# A nanobody against an ArsR-family regulator

The target is a DNA-binding transcriptional regulator of the ArsR family from Rhodobacterales.

Target sequence: MTTRIDTAPEDTETDAVFAALAHTSRRRMLDHVRDTPGITVGALAAKFDTSRITVLNHLSVLTDAGLILSEKDGRTRKLFLNAAPMHAIQRRWIDAYGAYWAEQTLTLKDLAEAAFYSSNKDQTS

Starting nanobody, numbered sequentially: QVQLVESGGGLVQAGGSLRLSCAASGSDFRIRVFGWYRQAPGKQRELVAAINKYGFTDYADSVKGRFTLSRDNAKNTVYLQMNSLKPEDTAVYYCNVGMDEGYWGQGTQVTVSS

Computed backbone of the complex, before any changes:
């Protein structure tokens, strides 16, 4: 019997976001969609010097990760950025790391204040 | 293993229409993009149209506005509606799934007479 990693659904979704972001072209695609909300698939593909198959596959990966939303408009498809998955990552790790860093800064502040207070006390005394 | 069955080719007069089908059977865990390619005698195979699992499409400039690619995910089948056909559309049309690991059909002949 093999040992399996028990992956919760939210961890699977998070893995998909990180995997989707781990490619230069996919990050550039997200930048274009952010900068031009409603960009068509054809207009986006024209910005890359890769095969159409490659662009469509990248878009599948980005859409699987929930990073792109689409709206069908006749024969075309308009693309929009979904920031929610990246916002969730920001809250879980970046904001939490910021809180950790803020706590370290307060500790250093307390130590500096204690040293100043002790030094000032010696000077007055 | 994936197997592809193309159908719908044939002989048609210029200005006419044909609808090609490509049905994929077997494991579909790697079917993200279907592509239609064509190859005329003495020419290199070229991409005509592609569609991903979300229905995102891209077309060769030579067929834009005339060809429409659609996908039925429940049947693992794609349809290429070819309208306003021209003699230069004459070729063997191949269905492909997967990028470089690609599964290919045997092809279906499309002949457009003037």
């Amino acid at each position: 019997m093999t040992t399996r990693i028990d992956t919760a659904p939210e961890d699977t979704e998070t893995d998909a976001v990180f995997a989707a972001l781990a490619h230069t072209s996919r990050r550039r695609m997200l930048d274009h969609v952010r900068d031009t909300p409603g960009i068509t698939v054809g207009a986006l593909a024209a910005k890359f010097d890769t095969s159409r198959i490659t662009v469509l596959n990248h878009l599948s990966v980005l859409t699987d990760a929930g990073l792109i939303l689409s709206e069908k408009d006749g024969r075309t498809r308009k693309l929009f950025l979904n920031a929610a998955p990246m916002h969730a990552i920001q809250r879980r790790w970046i904001d939490a790391y910021g809180a950790y860093w803020a706590e370290q800064t307060l500790t250093l502040k307390d130590l500096a204040e204690a040293a100043f207070y002790s030094s000032n006390k010696d000077q007055t005394s | 293993q994936v197997q592809l069955v193309e159908s719908g080719g044939g002989l048609v007069q210029a200005g006419g229409s044909l609808r090609l089908s490509c049905a994929a059977s077997g494991s579909d865990f790697r079917i993200r993009v279907f592509g239609w390619y064509r190859q005329a005698p003495g020419k290199q195979r070229e991409l005509v149209a592609a569609i991903n699992k979300y229905g995102f499409t891209d077309y060769a400039d030579s067929v834009k506005g005339r060809f429409t690619l659609s996908r039925d995910n429940a049947k693992n089948t794609v349809y290429l509606q070819m309208n306003s056909l021209k003699p230069e559309d004459t070729a063997v049309y191949y269905c492909n799934v997967g990028m470089d690991e690609g599964y290919w059909g045997q092809g279906t002949q499309v002949t457009v007479s003037s």

Every structure and outcome here is a computational prediction, with no experimental confirmation.

## CDR2 and its neighbouring loops

The binder's Phe56, in CDR2, rests against target Val41, Leu59, Ser70, Arg77 and Leu79. Is predicted binding worse or better with Phe56→Leu? Worse, so the starting design remains the current lead. Leucine loses Ser70, and binder Thr68 loses its hydrogen bond to target Arg75. The smaller side chain probably fills this largely hydrophobic patch less well.

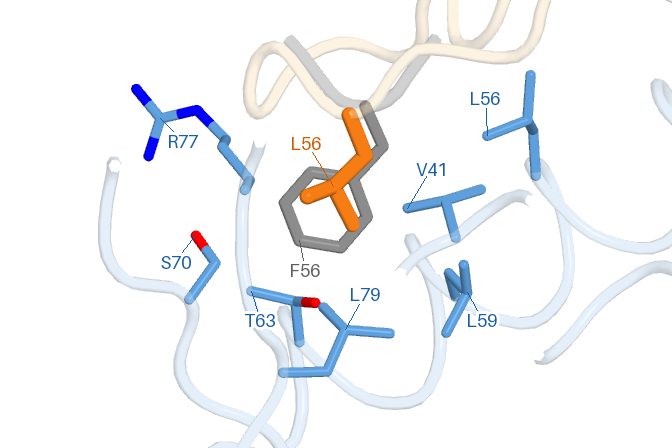
Phe56→Leu, old side chain gray and new orange, with target residues including Val41, Leu59 and Leu79 in blue. These views use one predicted model apiece and draw its polar contacts as dashes; the text counts only contacts that most of the models share.

Binder Asn52 hydrogen-bonds to target Ser60 and the Leu56 backbone. Binder Tyr54 meets target Ser60, Thr63, Asp64 and Arg77, while Met99 in CDR3 touches target Thr54 and Asn57. What affinity change is expected for Asn52→Ser/Tyr54→Gln/Phe56→Glu/Met99→Asn? A large decrease. No reliable binding arrangement emerges. Charge in the hydrophobic patch may contribute, but this trial cannot separate the mutations.

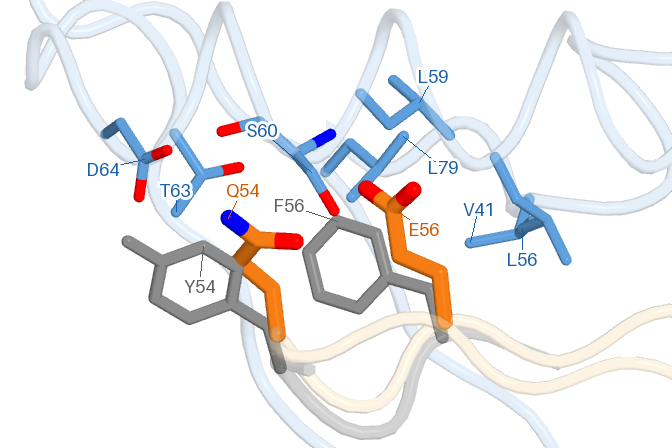
Phe56→Glu and Tyr54→Gln laid onto the lead's pose, near target Val41, Leu59, Thr63 and Asp64.

The binder's Ile51 only grazes target Leu56. Which way is Ile51→Leu predicted to shift affinity? Downward. Leucine stays just as peripheral. Binder Arg32 and Asn52 gain packing against target Ser60, while binder Thr68 loses its bond to target Arg75. These contacts offer no clear explanation.

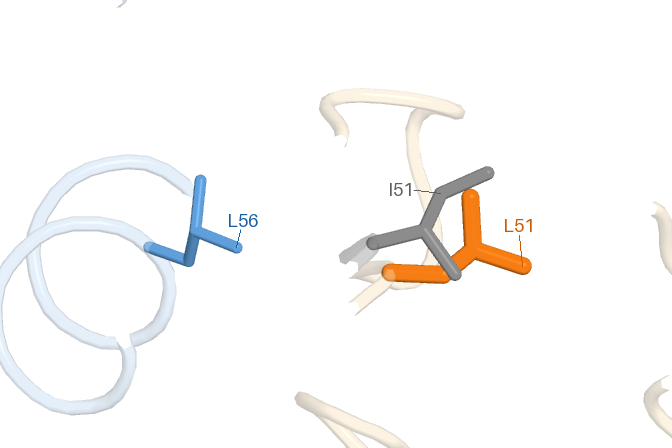
Ile51→Leu beside target Leu56.

Binder Lys53 forms a salt bridge with target Asp64, and binder Gly55 brushes target Arg77. Does Asn52→Thr/Lys53→Ala/Gly55→Trp/Phe56→Tyr retain less predicted affinity than the current lead? Yes, far less. The nanobody can no longer be placed with confidence. Lost polar bonds and added bulk are both plausible causes.

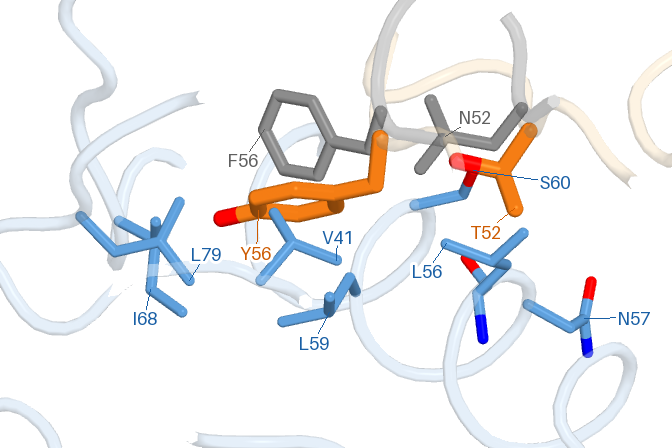
Phe56→Tyr and Asn52→Thr laid onto the lead's pose, near target Val41, Leu56, Leu59 and Ser60.

Arg32, in CDR1, makes only glancing contact with target Asn57, Ser60, Val61 and Asp64. Is modelled binding worse or better with Arg32→Lys/Lys53→Asn/Tyr54→Arg/Phe56→Leu? Worse. The new Lys32 and Arg54 both form salt bridges with target Asp64, and Asn53 hydrogen-bonds to it and to target Ser60. These gains apparently cannot offset the losses, which include the backbone bond to target Arg77 and contact with target Ser70.

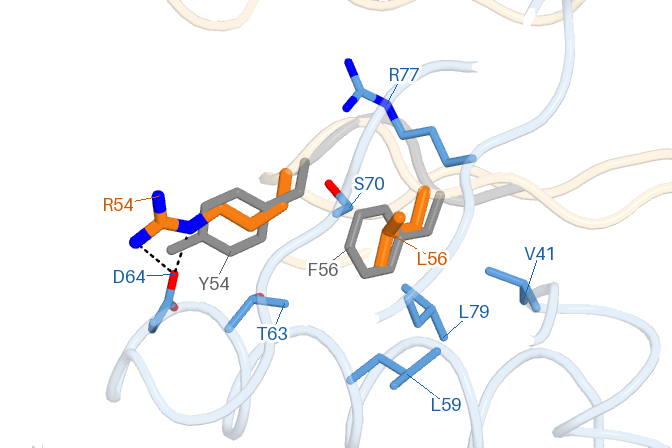
Phe56→Leu and Tyr54→Arg with target Val41, Leu59, Thr63, Asp64 and Arg77.

Recall that binder Asn52 bonds to target Ser60 and the Leu56 backbone. What is the expected affinity change for Asn52→Arg alone? A large decrease. The complex becomes uncertain, probably because arginine is too long for a spot where a short amide sits close against the target helix.

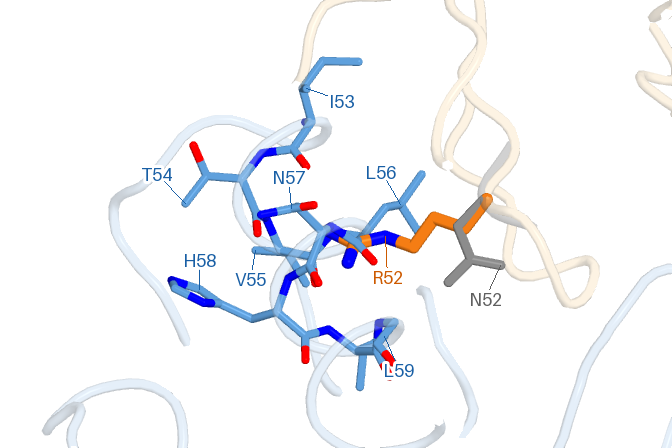
Asn52→Arg laid onto the lead's pose, along target residues Ile53 to Ser60.

Binder Gly55 lies just within reach of target Arg77. In which direction should Gly55→Arg move affinity? Neither; predicted affinity is about the same, and the mutation is not kept. Arginine also merely skims Arg77, which suggests there is room here for a large side chain.

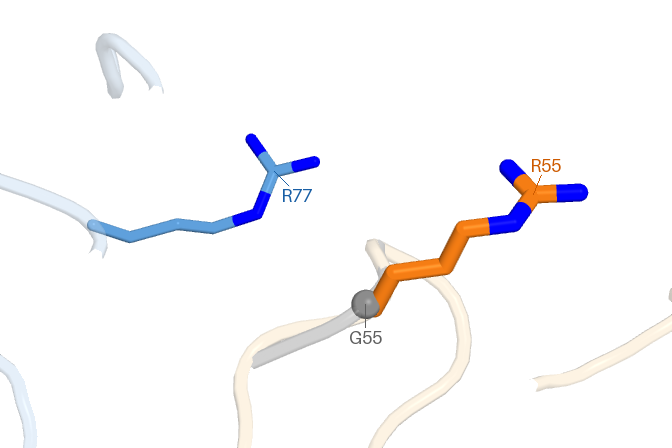
Gly55→Arg beside target Arg77.

Return to binder Phe56, among target Val41, Leu59 and Leu79. Does Phe56→Glu alone leave less computed affinity than the current lead has? Yes, much less. No dependable complex is found. Burying a carboxylate among these nonpolar side chains would strip away its water with little compensation.

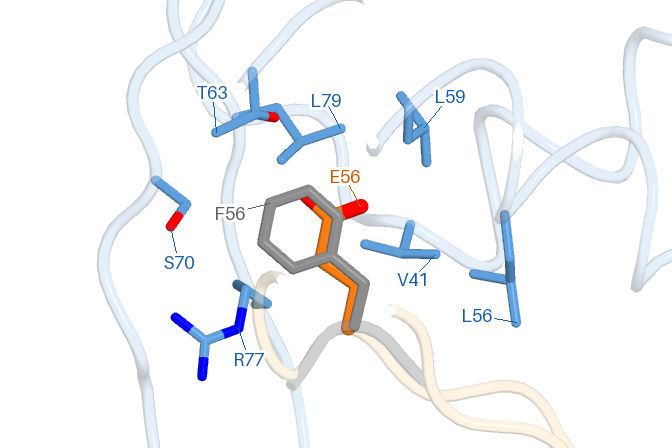
Phe56→Glu laid onto the lead's pose, near target Val41, Leu59, Arg77 and Leu79.

Besides making hydrogen bonds, binder Asn52 leans against target Leu56. Is predicted binding worse or better with Asn52→Ile? Far worse. The binding arrangement is left unresolved. Isoleucine is close to asparagine in size, but its branched side chain cannot hydrogen-bond, so polarity and shape probably both matter.

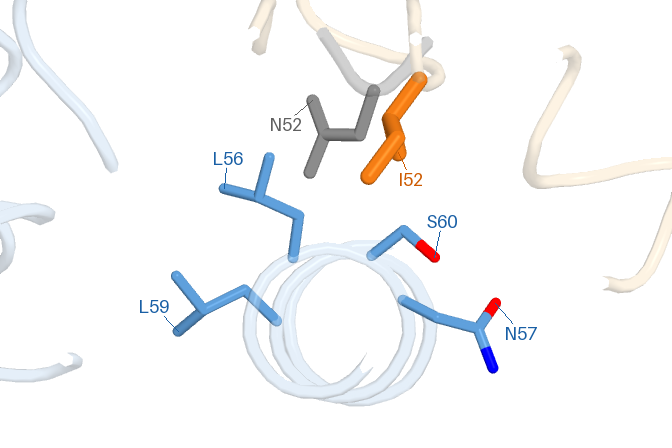
Asn52→Ile with target Leu56, Asn57, Leu59 and Ser60.

The patch around binder Phe56 also includes the positively charged target Arg77. What affinity change is expected for Phe56→Asp? A large decrease. As with glutamate, there is no trustworthy placement. A nearby arginine seems insufficient to make an acid acceptable here.

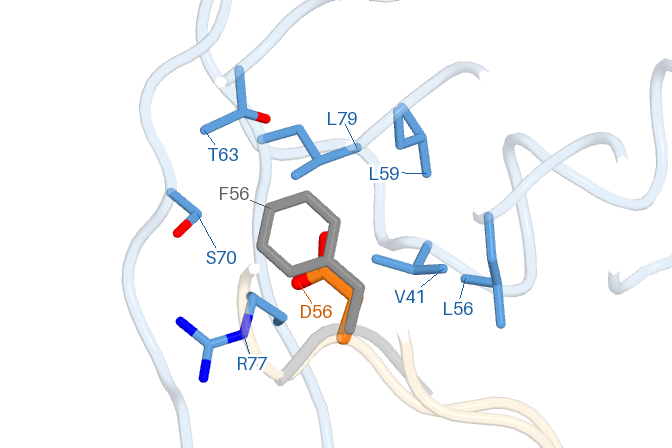
Phe56→Asp laid onto the lead's pose, near target Val41, Leu59, Arg77 and Leu79.

## Positions 58 and 56 of CDR2

Binder Asp58 lies against target Arg52 and forms a salt bridge with it. Which way does Asp58→Leu shift predicted affinity? Upward, and this variant becomes the current lead. Leucine gives up the salt bridge but still touches Arg52, and it adds target Val41, Ala45, Val55 and Leu56. Covering that nonpolar surface is probably worth more than the charge pair.

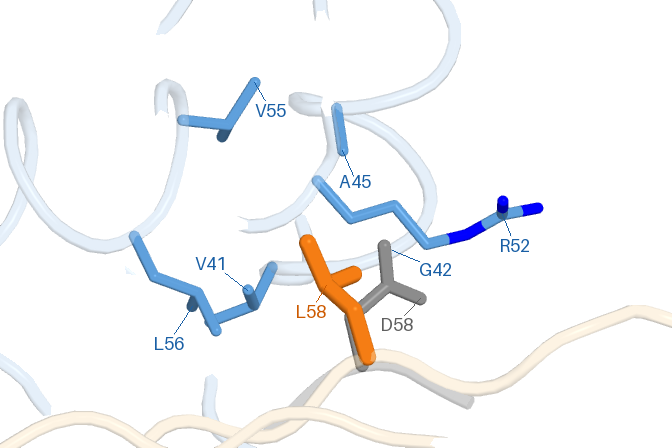
Asp58→Leu with target Val41, Ala45, Arg52, Val55 and Leu56.

With Leu58 in place, the binder's Phe56 still contacts target Val41, Leu59, Ser70, Arg77 and Leu79. Does Phe56→Tyr retain less modelled affinity than the current lead? Yes, far less. One added hydroxyl leaves the complex in doubt, perhaps because the patch has neither room nor a bonding partner for it.

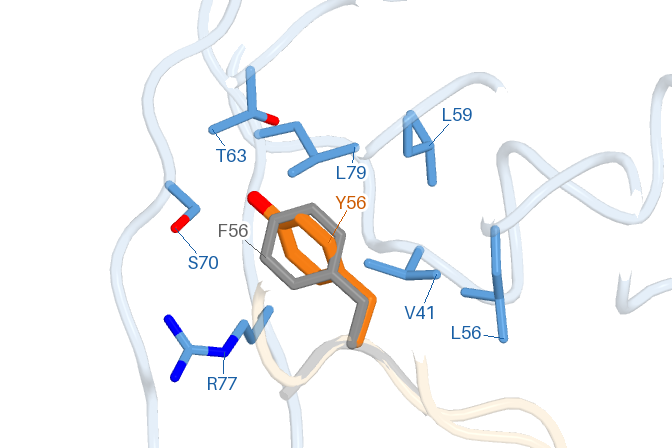
Phe56→Tyr laid onto the lead's pose, near target Val41, Leu59, Ser70 and Leu79.

## The target helix from Ile53 to Asp64

In the current lead, binder Arg32 has no lasting contact with the target. Is predicted binding worse or better with Arg32→Asn? Better, and the mutation is carried forward. Asparagine hydrogen-bonds to target Asn57 and Ser60. Its short amide appears to suit the distance to the helix better than the long, flexible arginine.

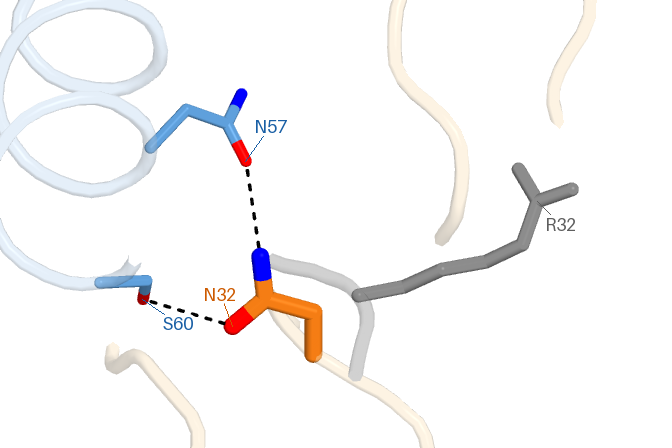
Arg32→Asn with target Asn57 and Ser60.

Next door in CDR1, Val33 sits against target Ile53, Leu56 and Asn57. What is the expected affinity change for Val33→Ile? None to speak of, so the lead stands. Isoleucine touches the same residues, and its extra carbon seems to add little.

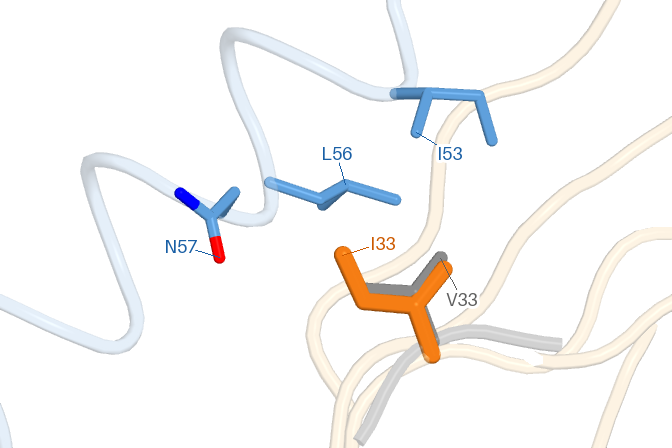
Val33→Ile with target Ile53, Leu56 and Asn57.

Binder Tyr54 lies across target Ser60, Thr63 and Asp64, hydrogen-bonding to the last. In which direction is Tyr54→Asn predicted to move affinity? Downward. Asparagine keeps Ser60 and Thr63 but loses Asp64, probably for lack of reach. Binder Asn52 also loses its bond to target Ser60, and framework Leu47 parts from target Ile53.

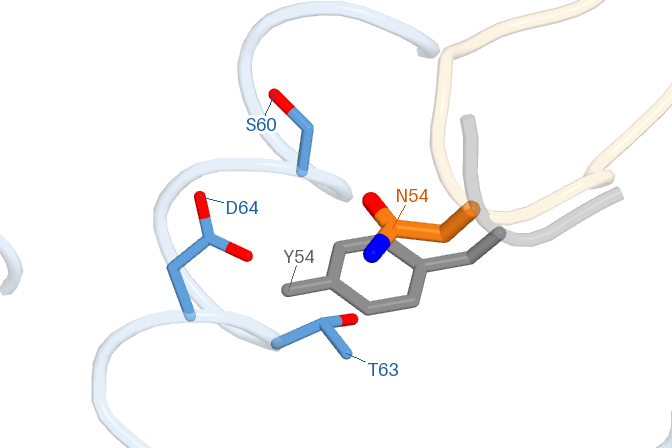
Tyr54→Asn with target Ser60, Thr63 and Asp64.

## Across the three CDRs

Binder Val33 and Met99 both touch target Ile53 in this lead, Gly55 brushes target Arg77, and Phe56 fills its patch. Does Val33→Ile/Gly55→Glu/Phe56→Met/Met99→Gly retain less predicted affinity than the current lead? No, it holds more, and all four mutations are kept.

The binder's Glu55 forms a salt bridge with target Arg77, and Met56 keeps target Val41, Leu59 and Leu79. Ile33 has the same partners as valine, and Gly99 has no persistent ones. The charge pair may help, and flexible methionine may fit where branched leucine did poorly, but no single mutation can take the credit.

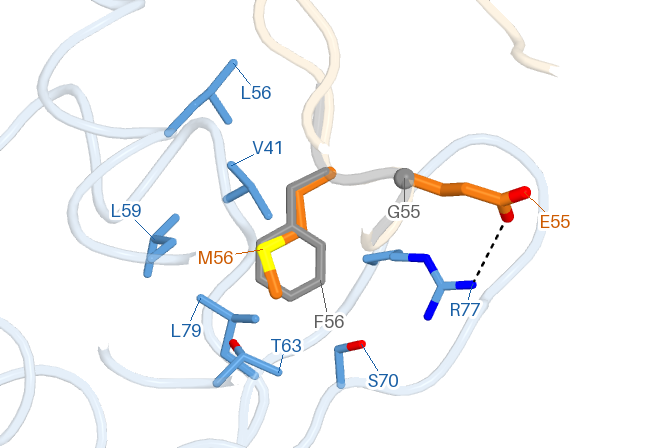
Phe56→Met and Gly55→Glu with target Val41, Leu59, Arg77 and Leu79.

Binder Asp28 in CDR1 and Glu101 in CDR3 make no regular contact. The binder's Asn32 bonds to target Asn57 and Ser60, and its Leu58 covers the surface around target Val55. Is computed binding worse or better with Asp28→Asn/Asn32→Ser/Leu58→Asp/Glu101→Pro? Worse. Asp58 regains the salt bridge to target Arg52 but uncovers the nonpolar surface, and Ser32 only grazes target Asn57. These changes are the likelier causes, since positions 28 and 101 still do not engage the target.

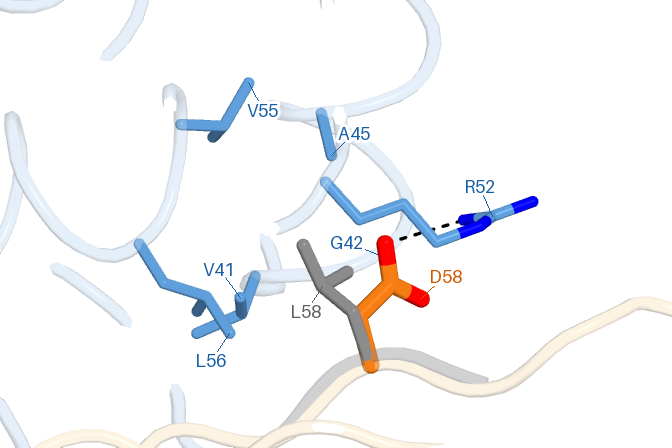
Leu58→Asp within the combined variant, with target Val41, Ala45, Arg52, Val55 and Leu56.

Binder Leu58 contacts target Val41, Ala45, Arg52, Val55 and Leu56. What affinity change is expected for Leu58→Asp alone? A large decrease. Aspartate keeps only Arg52, with the salt bridge restored. Binder Asn32 also loses its hydrogen bonds, and Leu47 loses target Ile53, so leucine may help seat the wider interface. The contacts do not clearly explain why this mutation costs more alone than in the previous combination.

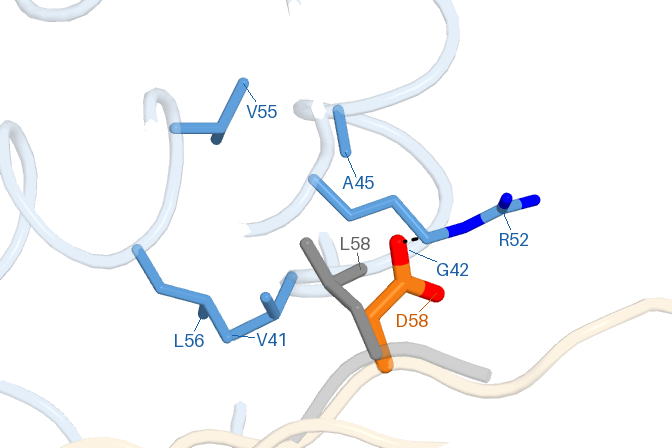
Leu58→Asp alone, with target Val41, Ala45, Arg52, Val55 and Leu56.

## The whole interface

The best design carries Arg32→Asn/Val33→Ile/Gly55→Glu/Phe56→Met/Asp58→Leu/Met99→Gly. Its interface is modelled with confidence, and it is predicted to bind far better than the starting nanobody.

Final sequence: QVQLVESGGGLVQAGGSLRLSCAASGSDFRINIFGWYRQAPGKQRELVAAINKYEMTLYADSVKGRFTLSRDNAKNTVYLQMNSLKPEDTAVYYCNVGGDEGYWGQGTQVTVSS

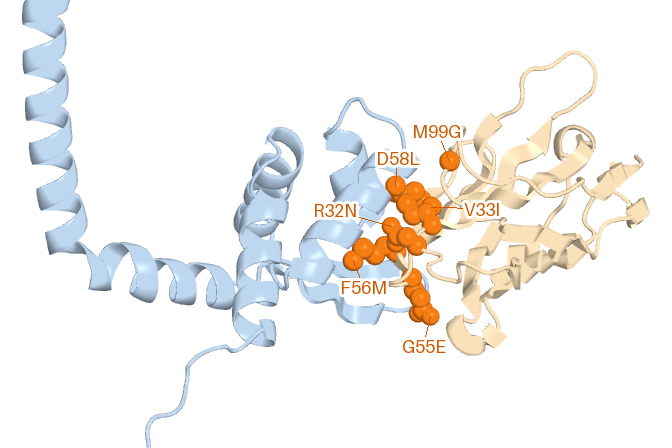
The final complex, target pale blue and binder pale orange, with side chains that differ from the start as orange spheres.

So what does this target want from a binder? The predictions favor a hydrophobic centre in CDR2. Leucine at 58 covers target Val41, Ala45, Val55 and Leu56, while methionine or phenylalanine at 56 meets target Val41, Leu59 and Leu79. Valine or isoleucine at 33 and framework Leu47 extend the packing to target Ile53.

Around that centre, they favor polar side chains of suitable length: asparagine at 32 and 52 to bond with the target helix near Ser60, and tyrosine at 54 to reach target Asp64. The best design also pairs its Lys53 with target Asp64 and its Glu55 with target Arg77, though neither pairing is tested alone.

They argue against acids, tyrosine or leucine at binder position 56, arginine or isoleucine at 52, asparagine at 54 and leucine at 51. At 58, they disfavor trading the nonpolar contacts for an aspartate salt bridge.